The target is the D-isomer specific 2-hydroxyacid dehydrogenase NAD-binding domain-containing protein from Rotaria sp. Silwood2, possibly just one domain of it.

Target sequence: MSDSTIGIVGLGRIGLAIARRLQSMAIKKILYSGTRKKQFDSDEDKQLFSFVPFDQLLEESDFVIISCSLNSQTKNMFDSCAFKKMKKDAILINVSRGEIVDQDALYDALTTGKIAAAGNSNI

Starting minibinder sequence: MSLEEKQKEEAREKADKAFKLAIKKGERVEFDIPVKSKKTGKILAIIKVVLRLPNSKKVKIKLEILKTILEVLIEVILEDEDEDEN

A model of the two together, with the target as the first chain:
């Protein structure tokens, strides 16, 4: 059905809710990264969700969704190097704290066409 | 129709308009989705979206995925209000 790959950084409460809703849209593959692999009970979920390194998530995803917590390891996690690894037509959605993204790097990535779009939530 | 569903519908409409404009103009398009309390009408959060879609492929699926993300964000923000009530 769809060729789109969804990458979720931090499969917490928000990330899981997004993944569940996208699953109902017949998306075949959802990548996620984080500190720990999530344990799934069903074989369908095990095939749908793939735990991958951050760099692989960036390289393969058409949508990158940030829903991880802000801490010393995630602050500015999305910098110029990260944007260079992302697909040119990727859409970045940050549904967590803004400090996870280097805002100057983001502005540069959008204006030079390294990524297609971005969204940011002030939750 | 509930206030939550109204807010989701408004978010979907804004996303539709923004995608059309971003594709037509090839320029940066920004829009905001305020999420309002069911109880007080106060703004609980503002979801900010920035689009630039020059010559983008898969526009239809990208739009549907963005709509889904906005709907989930609205749901979670409103759920957090409900949980903060004793």
């Amino acid at each position: 059905m769809s060729d789109s790959t969804i990458g979720i950084v931090g499969l917490g409460r928000i990330g899981l809710a997004i993944a569940r809703r996208l699953q109902s849209m017949a998306i075949k593959k959802i990548l996620y990264s984080g500190t720990r692999k999530k344990q799934f009970d069903s074989d369908e979920d095990k095939q749908l969700f793939s735990f991958v390194p951050f760099d692989q998530l960036l390289e393969e995803s058409d949508f990158v969704i940030i829903s991880c917590s802000l801490n010393s390891q995630t602050k500015n996690m999305f910098d110029s190097c990260a944007f260079k690894k992302m697909k040119k037509d990727a859409i970045l959605i940050n549904v967590s704290r803004g400090e996870i993204v280097d805002q100057d790097a983001l502005y540069d990535a959008l204006t030079t066409g390294k990524i297609a779009a971005a969204g940011n939530s002030n939750i | 129709m509930s206030l939550e569903e109204k807010q989701k519908e408004e978010a979907r409409e804004k996303a539709d308009k923004a995608f059309k404009l971003a594709i037509k103009k090839g320029e940066r398009v920004e829009f905001d989705i305020p999420v309002k309390s069911k109880k007080t009408g106060k703004i609980l959060a503002i979801i900010k979206v920035v689009l630039r879609l020059p010559n983008s492929k898969k526009v239809k699926i990208k739009l549907e995925i963005l709509k889904t993300i906005l709907e989930v964000l609205i749901e979670v923000i409103l759920e957090d209000e409900d949980e903060d009530e004793n």

All structures and outcomes here are computed predictions, untested by experiment.

## Candidate 1

How does Lys58→Arg alter the binder's interaction with the target?

The predicted interaction is essentially unaltered, so the starting design remains the running best. Lys58, in a binder loop, only grazes target Asp3. Arginine keeps the positive charge but finds no lasting partner.

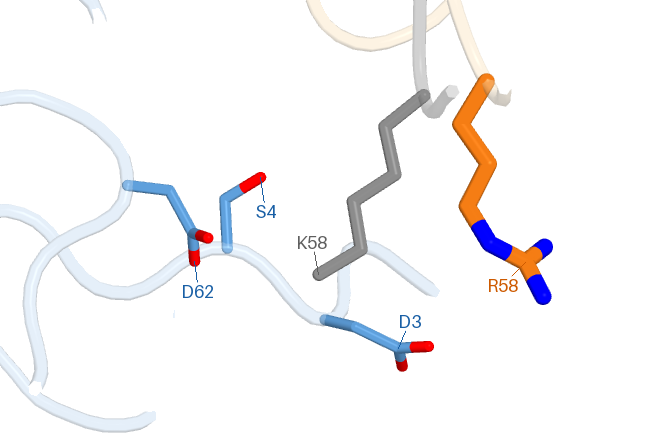
Lys58→Arg near target Asp3, Ser4 and Asp62, with the old side chain gray, the new one orange and target residues blue. Throughout, dashed lines are the polar contacts of just the one model drawn; a bond that most other predictions lack is treated as absent in the text.

## Candidate 2

With Leu73→Glu, would the binder hold the target more firmly?

No, far less firmly by prediction, and the edit is dropped. Leu73, in the binder's second helix, rests against target Val95. With glutamate, the complex cannot be modelled confidently, plausibly because a charge is costly to bury against a hydrophobic partner.

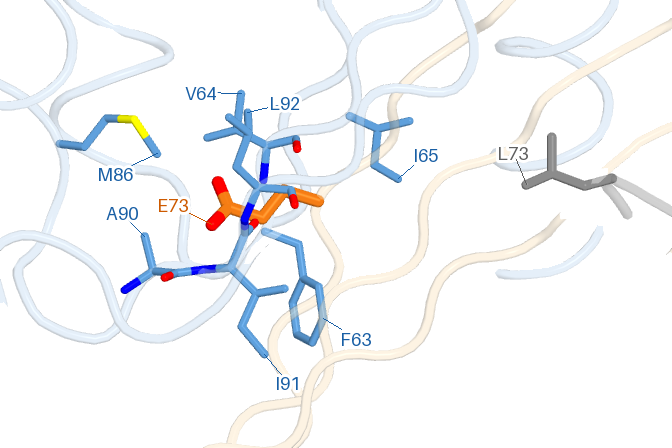
Leu73→Glu overlaid on the earlier pose, with target Phe63, Ile65 and Ile91.

## Candidate 3

Might the Ile69→Ser variant be expected to bind more poorly?

Yes, much poorer binding is expected, and Ile69 stays. From the same helix, it packs against the target's Ile65 and Ile93. The serine variant has no reliable binding arrangement, which suggests that a small polar group cannot fill this greasy space.

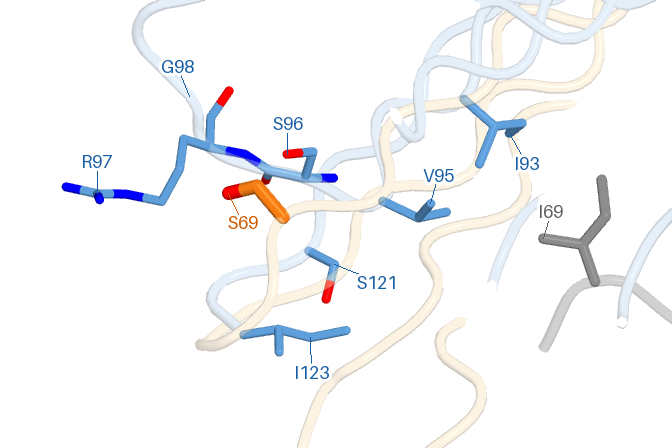
Ile69→Ser overlaid on the earlier pose, with target Ile93, Val95 and Arg97.

## Candidate 4

Does the Lys48→Met/Lys67→Val variant bind less or more avidly than the running best?

More avidly, by prediction, and it becomes the running best. In the binder's second strand, Lys48 forms a backbone hydrogen bond with target Asn120, whereas Met48 packs against Gly119. Position 67, in the second helix, has no steady target contact either way.

The binder also shifts. Its strand gives up backbone bonds to target Ala118 and Asn122, while its Leu51 moves onto target Ile91. An uncharged methionine may suit this arrangement, but neither edit can be credited alone.

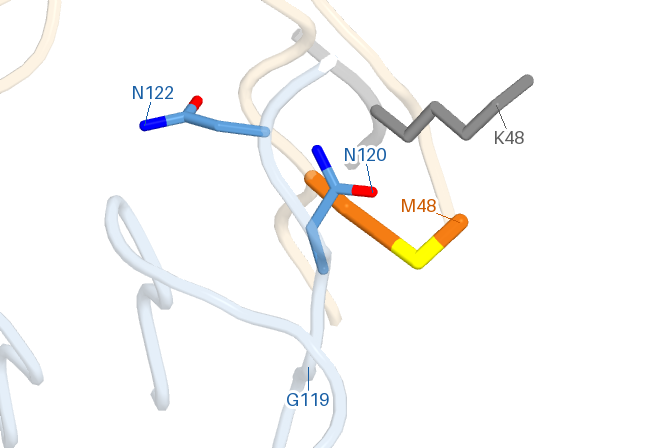
Lys48→Met with target Gly119, Asn120 and Asn122.

## Candidate 5

Does the Ile47→Gly variant retain less affinity than the running best?

Yes, it is predicted to retain far less and is discarded. Ile47, in the second strand, only brushes target Ile93 and Val95, and glycine only brushes Asn120. Yet the binder shifts and its Leu51 leaves target Ile91. Isoleucine favors strands and glycine is flexible, so the edit may loosen the strand itself.

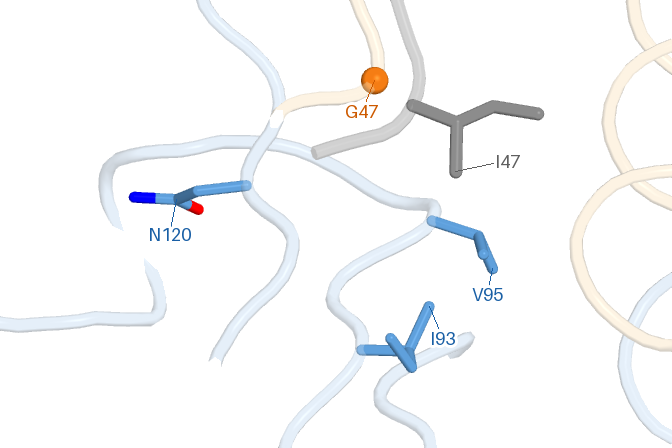
Ile47→Gly with target Ile93, Val95 and Asn120.

## Candidate 6

Suppose Leu73→Arg is swapped in. Is that an upgrade for binding?

No, it is a predicted downgrade, and Leu73 stays. Leucine now packs against target Ile14 and Val95. Arginine still lies against Val95 and hydrogen-bonds to its backbone, but loses Ile14, and binder Lys62 loses its salt bridge to target Asp89. As with glutamate, charge seems a poor fit here, even with a new hydrogen bond.

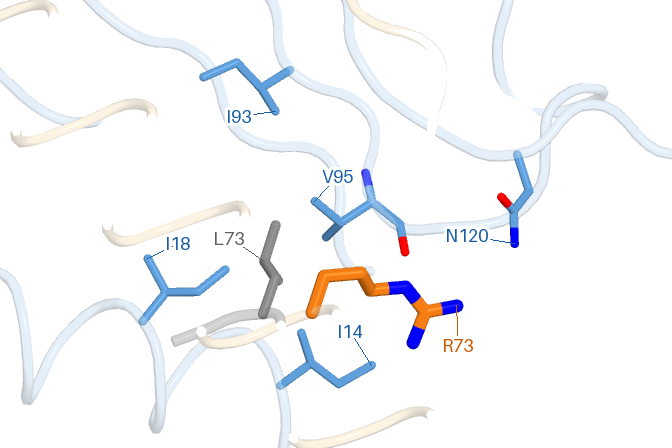
Leu73→Arg with target Ile14, Ile18 and Val95.

## Candidate 7

What does Leu51→Ala/Lys62→Ser do to the interaction?

The modelled interaction is greatly diminished, and neither edit is kept. Leu51, in the second strand, covers target Ile91, a contact alanine loses. Lys62, in the second helix, lies against target Phe63 and pairs with Asp89, whereas serine only skims Phe63 and Ile91. Packing and a salt bridge vanish together, so their shares of the loss are unknown.

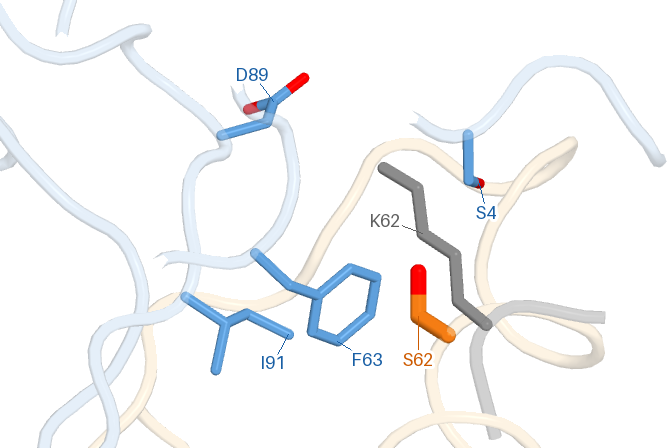
Lys62→Ser with target Phe63, Asp89 and Ile91.

## Candidate 8

Would Arg28→Pro give the binder a firmer hold?

Yes, a firmer hold is predicted, and this becomes the running best. Arg28, in a binder loop, packs against target Leu110, while proline settles against Gly113. The binder's Met48 and Val50 also gain packing on target Asn94 and Leu92. Proline restricts the backbone and may steady the loop, helping the second strand to seat.

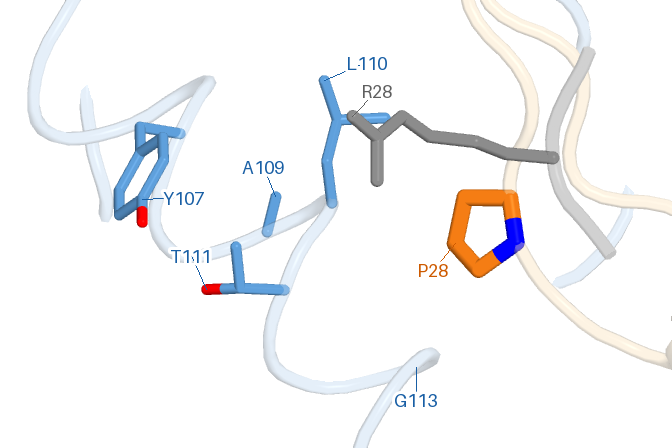
Arg28→Pro with target Ala109, Leu110 and Gly113.

## Candidate 9

Should poorer binding be expected from Glu27→Ile?

No, predicted binding is similar, and Glu27 stays. This loop residue lies against target Lys114, while isoleucine makes only glancing contact with Lys114 and Ile115. The site appears neither to need the acid nor to reward a hydrophobic replacement.

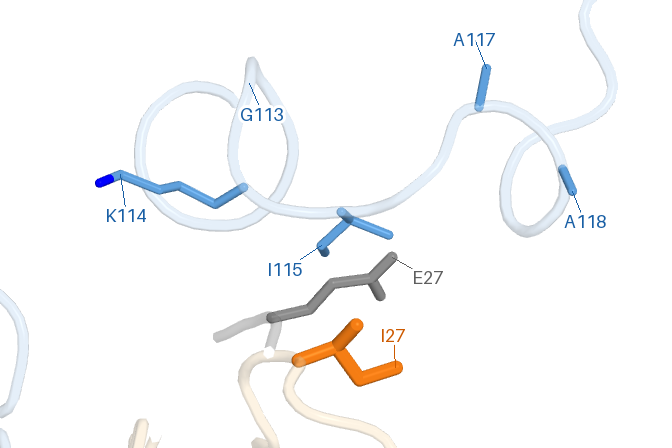
Glu27→Ile with target Gly113, Lys114 and Ile115.

## Candidate 10

Is the Ile46→Arg variant a more or less avid binder than the running best?

It is modelled as about equally avid and is not adopted. Ile46, in the second strand, hardly reaches target Asn94, and arginine just grazes Asn94 and Val95. Such a marginal position probably has room for a charge.

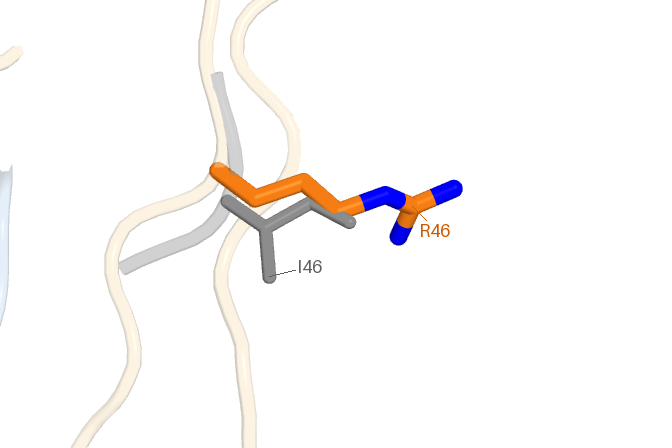
Ile46→Arg, with no target residue close enough to be drawn.

## Candidate 11

Does Ile69→Trp/Leu73→Glu cost the binder affinity?

Yes, the predicted loss is large, and both edits are dropped. In the running best, Ile69 nestles among target Leu22, Phe63, Ile65 and Ile93, and Leu73 meets Ile18 and Val95. The variant cannot be placed confidently. Tryptophan may be too bulky, but Leu73→Glu alone gives a similar result in the starting design, so tryptophan's effect is unresolved.

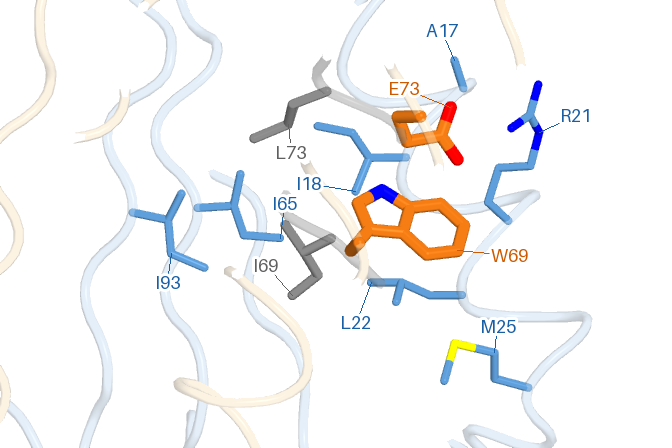
Ile69→Trp/Leu73→Glu overlaid on the earlier pose, with target Ile18, Leu22, Ile65 and Ile93.

## Candidate 12

Would swapping in Ile65→Leu on the binder be an upgrade?

No, the prediction is more of a wash, and isoleucine stays. From the second helix it packs against target Phe63. Leucine keeps that contact and adds target Ile27, so either similarly sized hydrophobic side chain seems to serve.

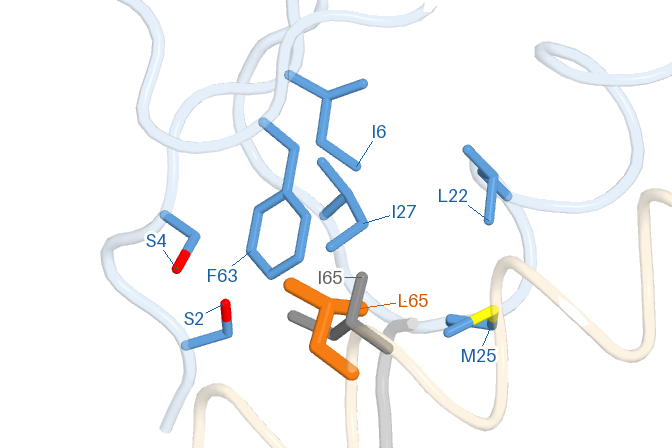
Binder Ile65→Leu with target Ile6, Ile27 and Phe63.

## Candidate 13

How does the interaction respond to Glu64→Gln?

The computed interaction is about the same, leaving the running best in place. Glu64, in the second helix, scarcely meets target Met25, and glutamine has no steady contact. With no salt bridge to the target at stake, the charge appears dispensable.

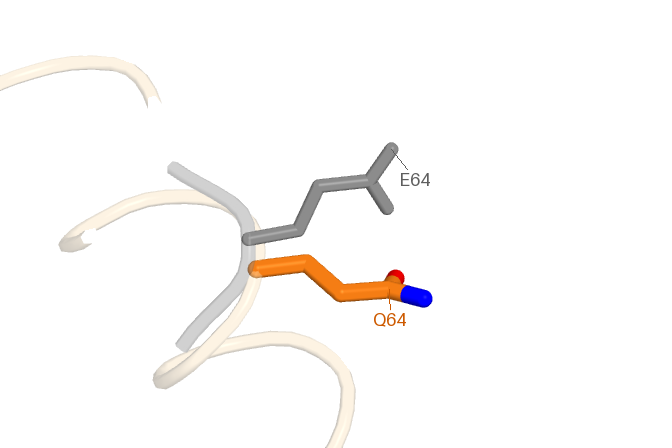
Glu64→Gln, with no target residue near enough to be shown.

## Candidate 14

With Ile61→Val, would the binder grip more firmly?

No, about as firmly by prediction, and the edit is not kept. Ile61, in the second helix, only brushes target Ser2. The shorter valine loses that touch, which apparently contributes little.

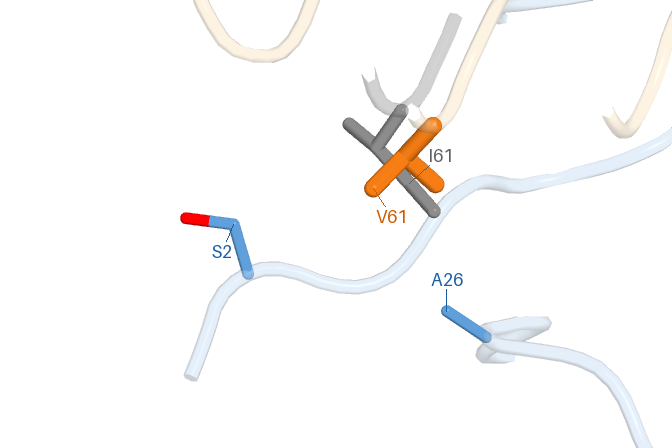
Ile61→Val with target Ser2 and Ala26.

## Candidate 15

Might Ile61→Arg be expected to weaken binding?

No, it should bind better by prediction, and it becomes the running best. Where isoleucine only brushes target Ser2, arginine forms a salt bridge with Asp3, hydrogen-bonds to the backbone of Met25 and packs against that residue. Its length and charged tip likely reach partners unavailable to isoleucine or valine.

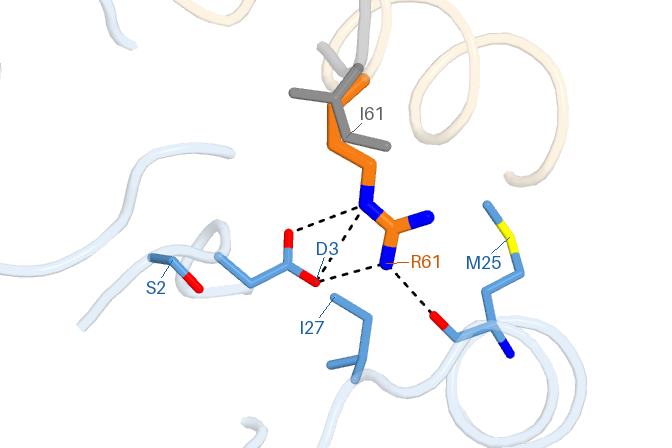
Ile61→Arg with target Ser2, Asp3, Met25 and Ile27.

## Candidate 16

Does the Asp80→Ile variant bind less or more avidly than the running best?

About equally, by prediction, so Asp80 stays. It forms a salt bridge from the second helix to target Arg13, which isoleucine only grazes. Binder Glu83 picks up a bridge to Arg13, which may offset the loss.

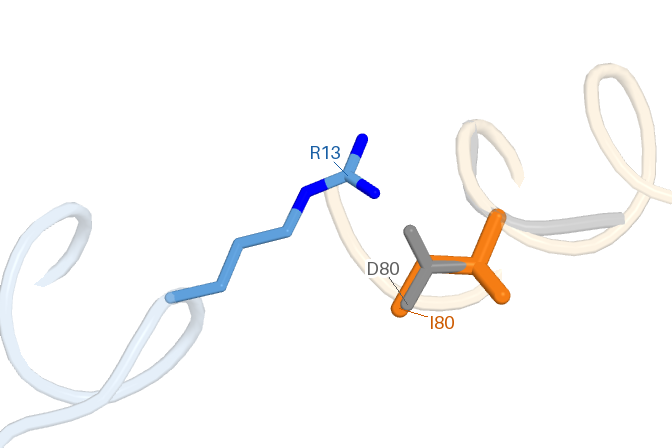
Asp80→Ile with target Arg13.

## Candidate 17

Does the Arg61→Gly variant retain less affinity?

Yes, it is predicted to retain less, and Arg61 is kept. Glycine gives up the salt bridge to target Asp3 and the contacts with Met25, supporting the idea that those interactions matter. It may also destabilize the helix.

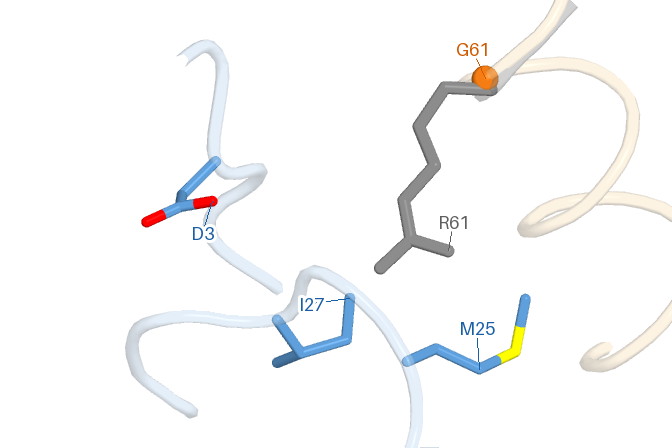
Arg61→Gly with target Asp3, Met25 and Ile27.

## Candidate 18

Suppose Val49→Ala is introduced. Is that an upgrade?

No, it is a large predicted downgrade and is set aside. Val49, in the second strand, packs against target Ile93, while alanine barely reaches Leu92, Ile93 and Ala118. Binder Met48 also loses its backbone hydrogen bond to target Asn94, suggesting that valine's branched side chain helps hold the strands together.

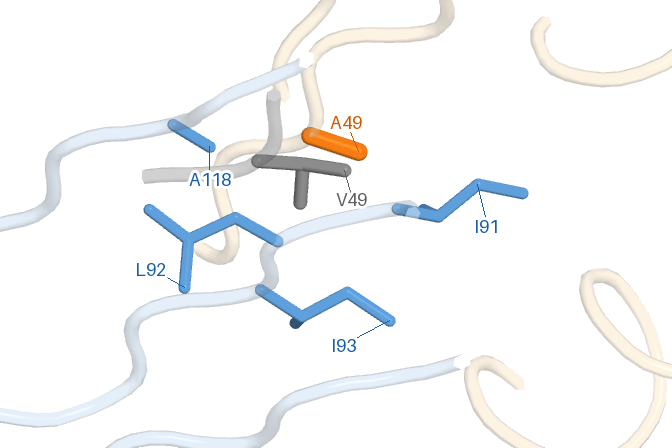
Val49→Ala with target Ile91, Leu92, Ile93 and Ala118.

## Candidate 19

How does Pro54→Leu/Leu73→Ala change the interaction?

The predicted interaction is much diminished, and neither edit is kept. In a binder loop, Leu54 gains packing on target Lys88, where proline has no steady contact. Ala73 keeps target Val95 but loses Ile18. The binder shifts, and its Pro28 and Glu30 leave target Leu110. Lost bulk at 73, lost rigidity at 54, or both could be responsible.

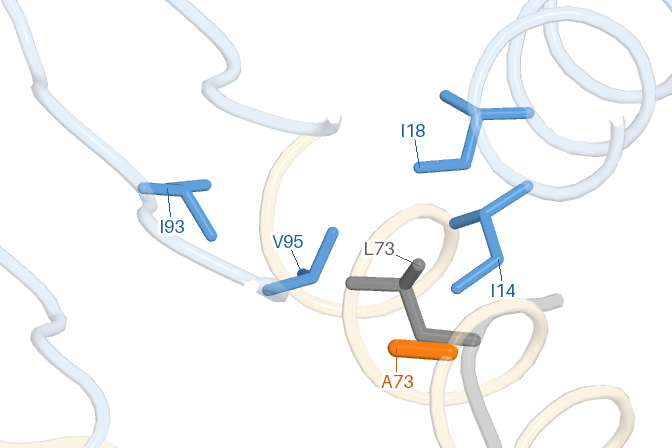
Leu73→Ala with target Ile14, Ile18, Ile93 and Val95.

## What the target wants

The best design overall is candidate 15, which carries Arg28→Pro/Lys48→Met/Ile61→Arg/Lys67→Val. It is predicted to bind far better than the starting design, with a confidently modelled interface.

Final sequence: MSLEEKQKEEAREKADKAFKLAIKKGEPVEFDIPVKSKKTGKILAIIMVVLRLPNSKKVKRKLEILVTILEVLIEVILEDEDEDEN

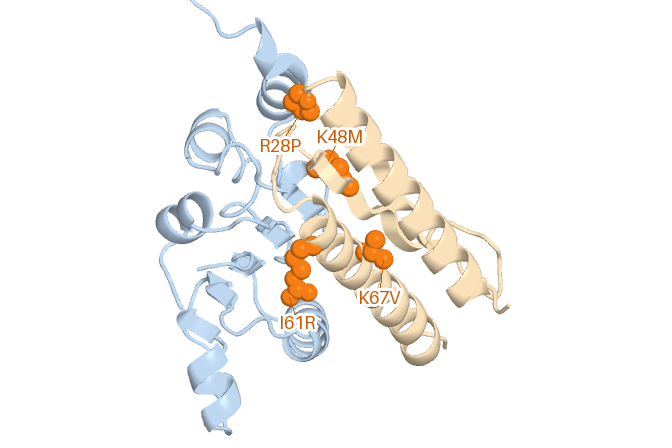
The final complex, with the target pale blue, the binder pale orange and side chains that differ from the start as orange spheres.

The predictions favor a hydrophobic helix face over the target's nonpolar surface. Binder Ile69 meets target Ile18, Phe63, Ile65 and Ile93, and binder Leu73 meets Ile18 and Val95. Both appear to need substantial aliphatic side chains. Binder Val72 adds packing, and binder position 65 accepts isoleucine or leucine against target Phe63.

They also favor a strand paired with the target's own. Binder Met48 and Val50 make backbone hydrogen bonds to target Asn94 and Leu92, while binder Val49 and Leu51 pack on Ile93 and Ile91. Branched hydrophobic residues suit binder positions 47 and 49, and proline suits loop position 28, beside target Leu110.

Charges are favored around the rim, above all binder Arg61 against target Asp3. Binder Lys62 pairs with target Asp89, Glu75 with Arg21, and Glu79 and the replaceable Asp80 with Arg13. Binder positions 27, 46, 58 and 64 tolerate the edits tried.

The predictions argue against either charge at binder position 73, serine at 69, glycine at 47 or 61, alanine at 49, and shortening Leu51 and Lys62 together.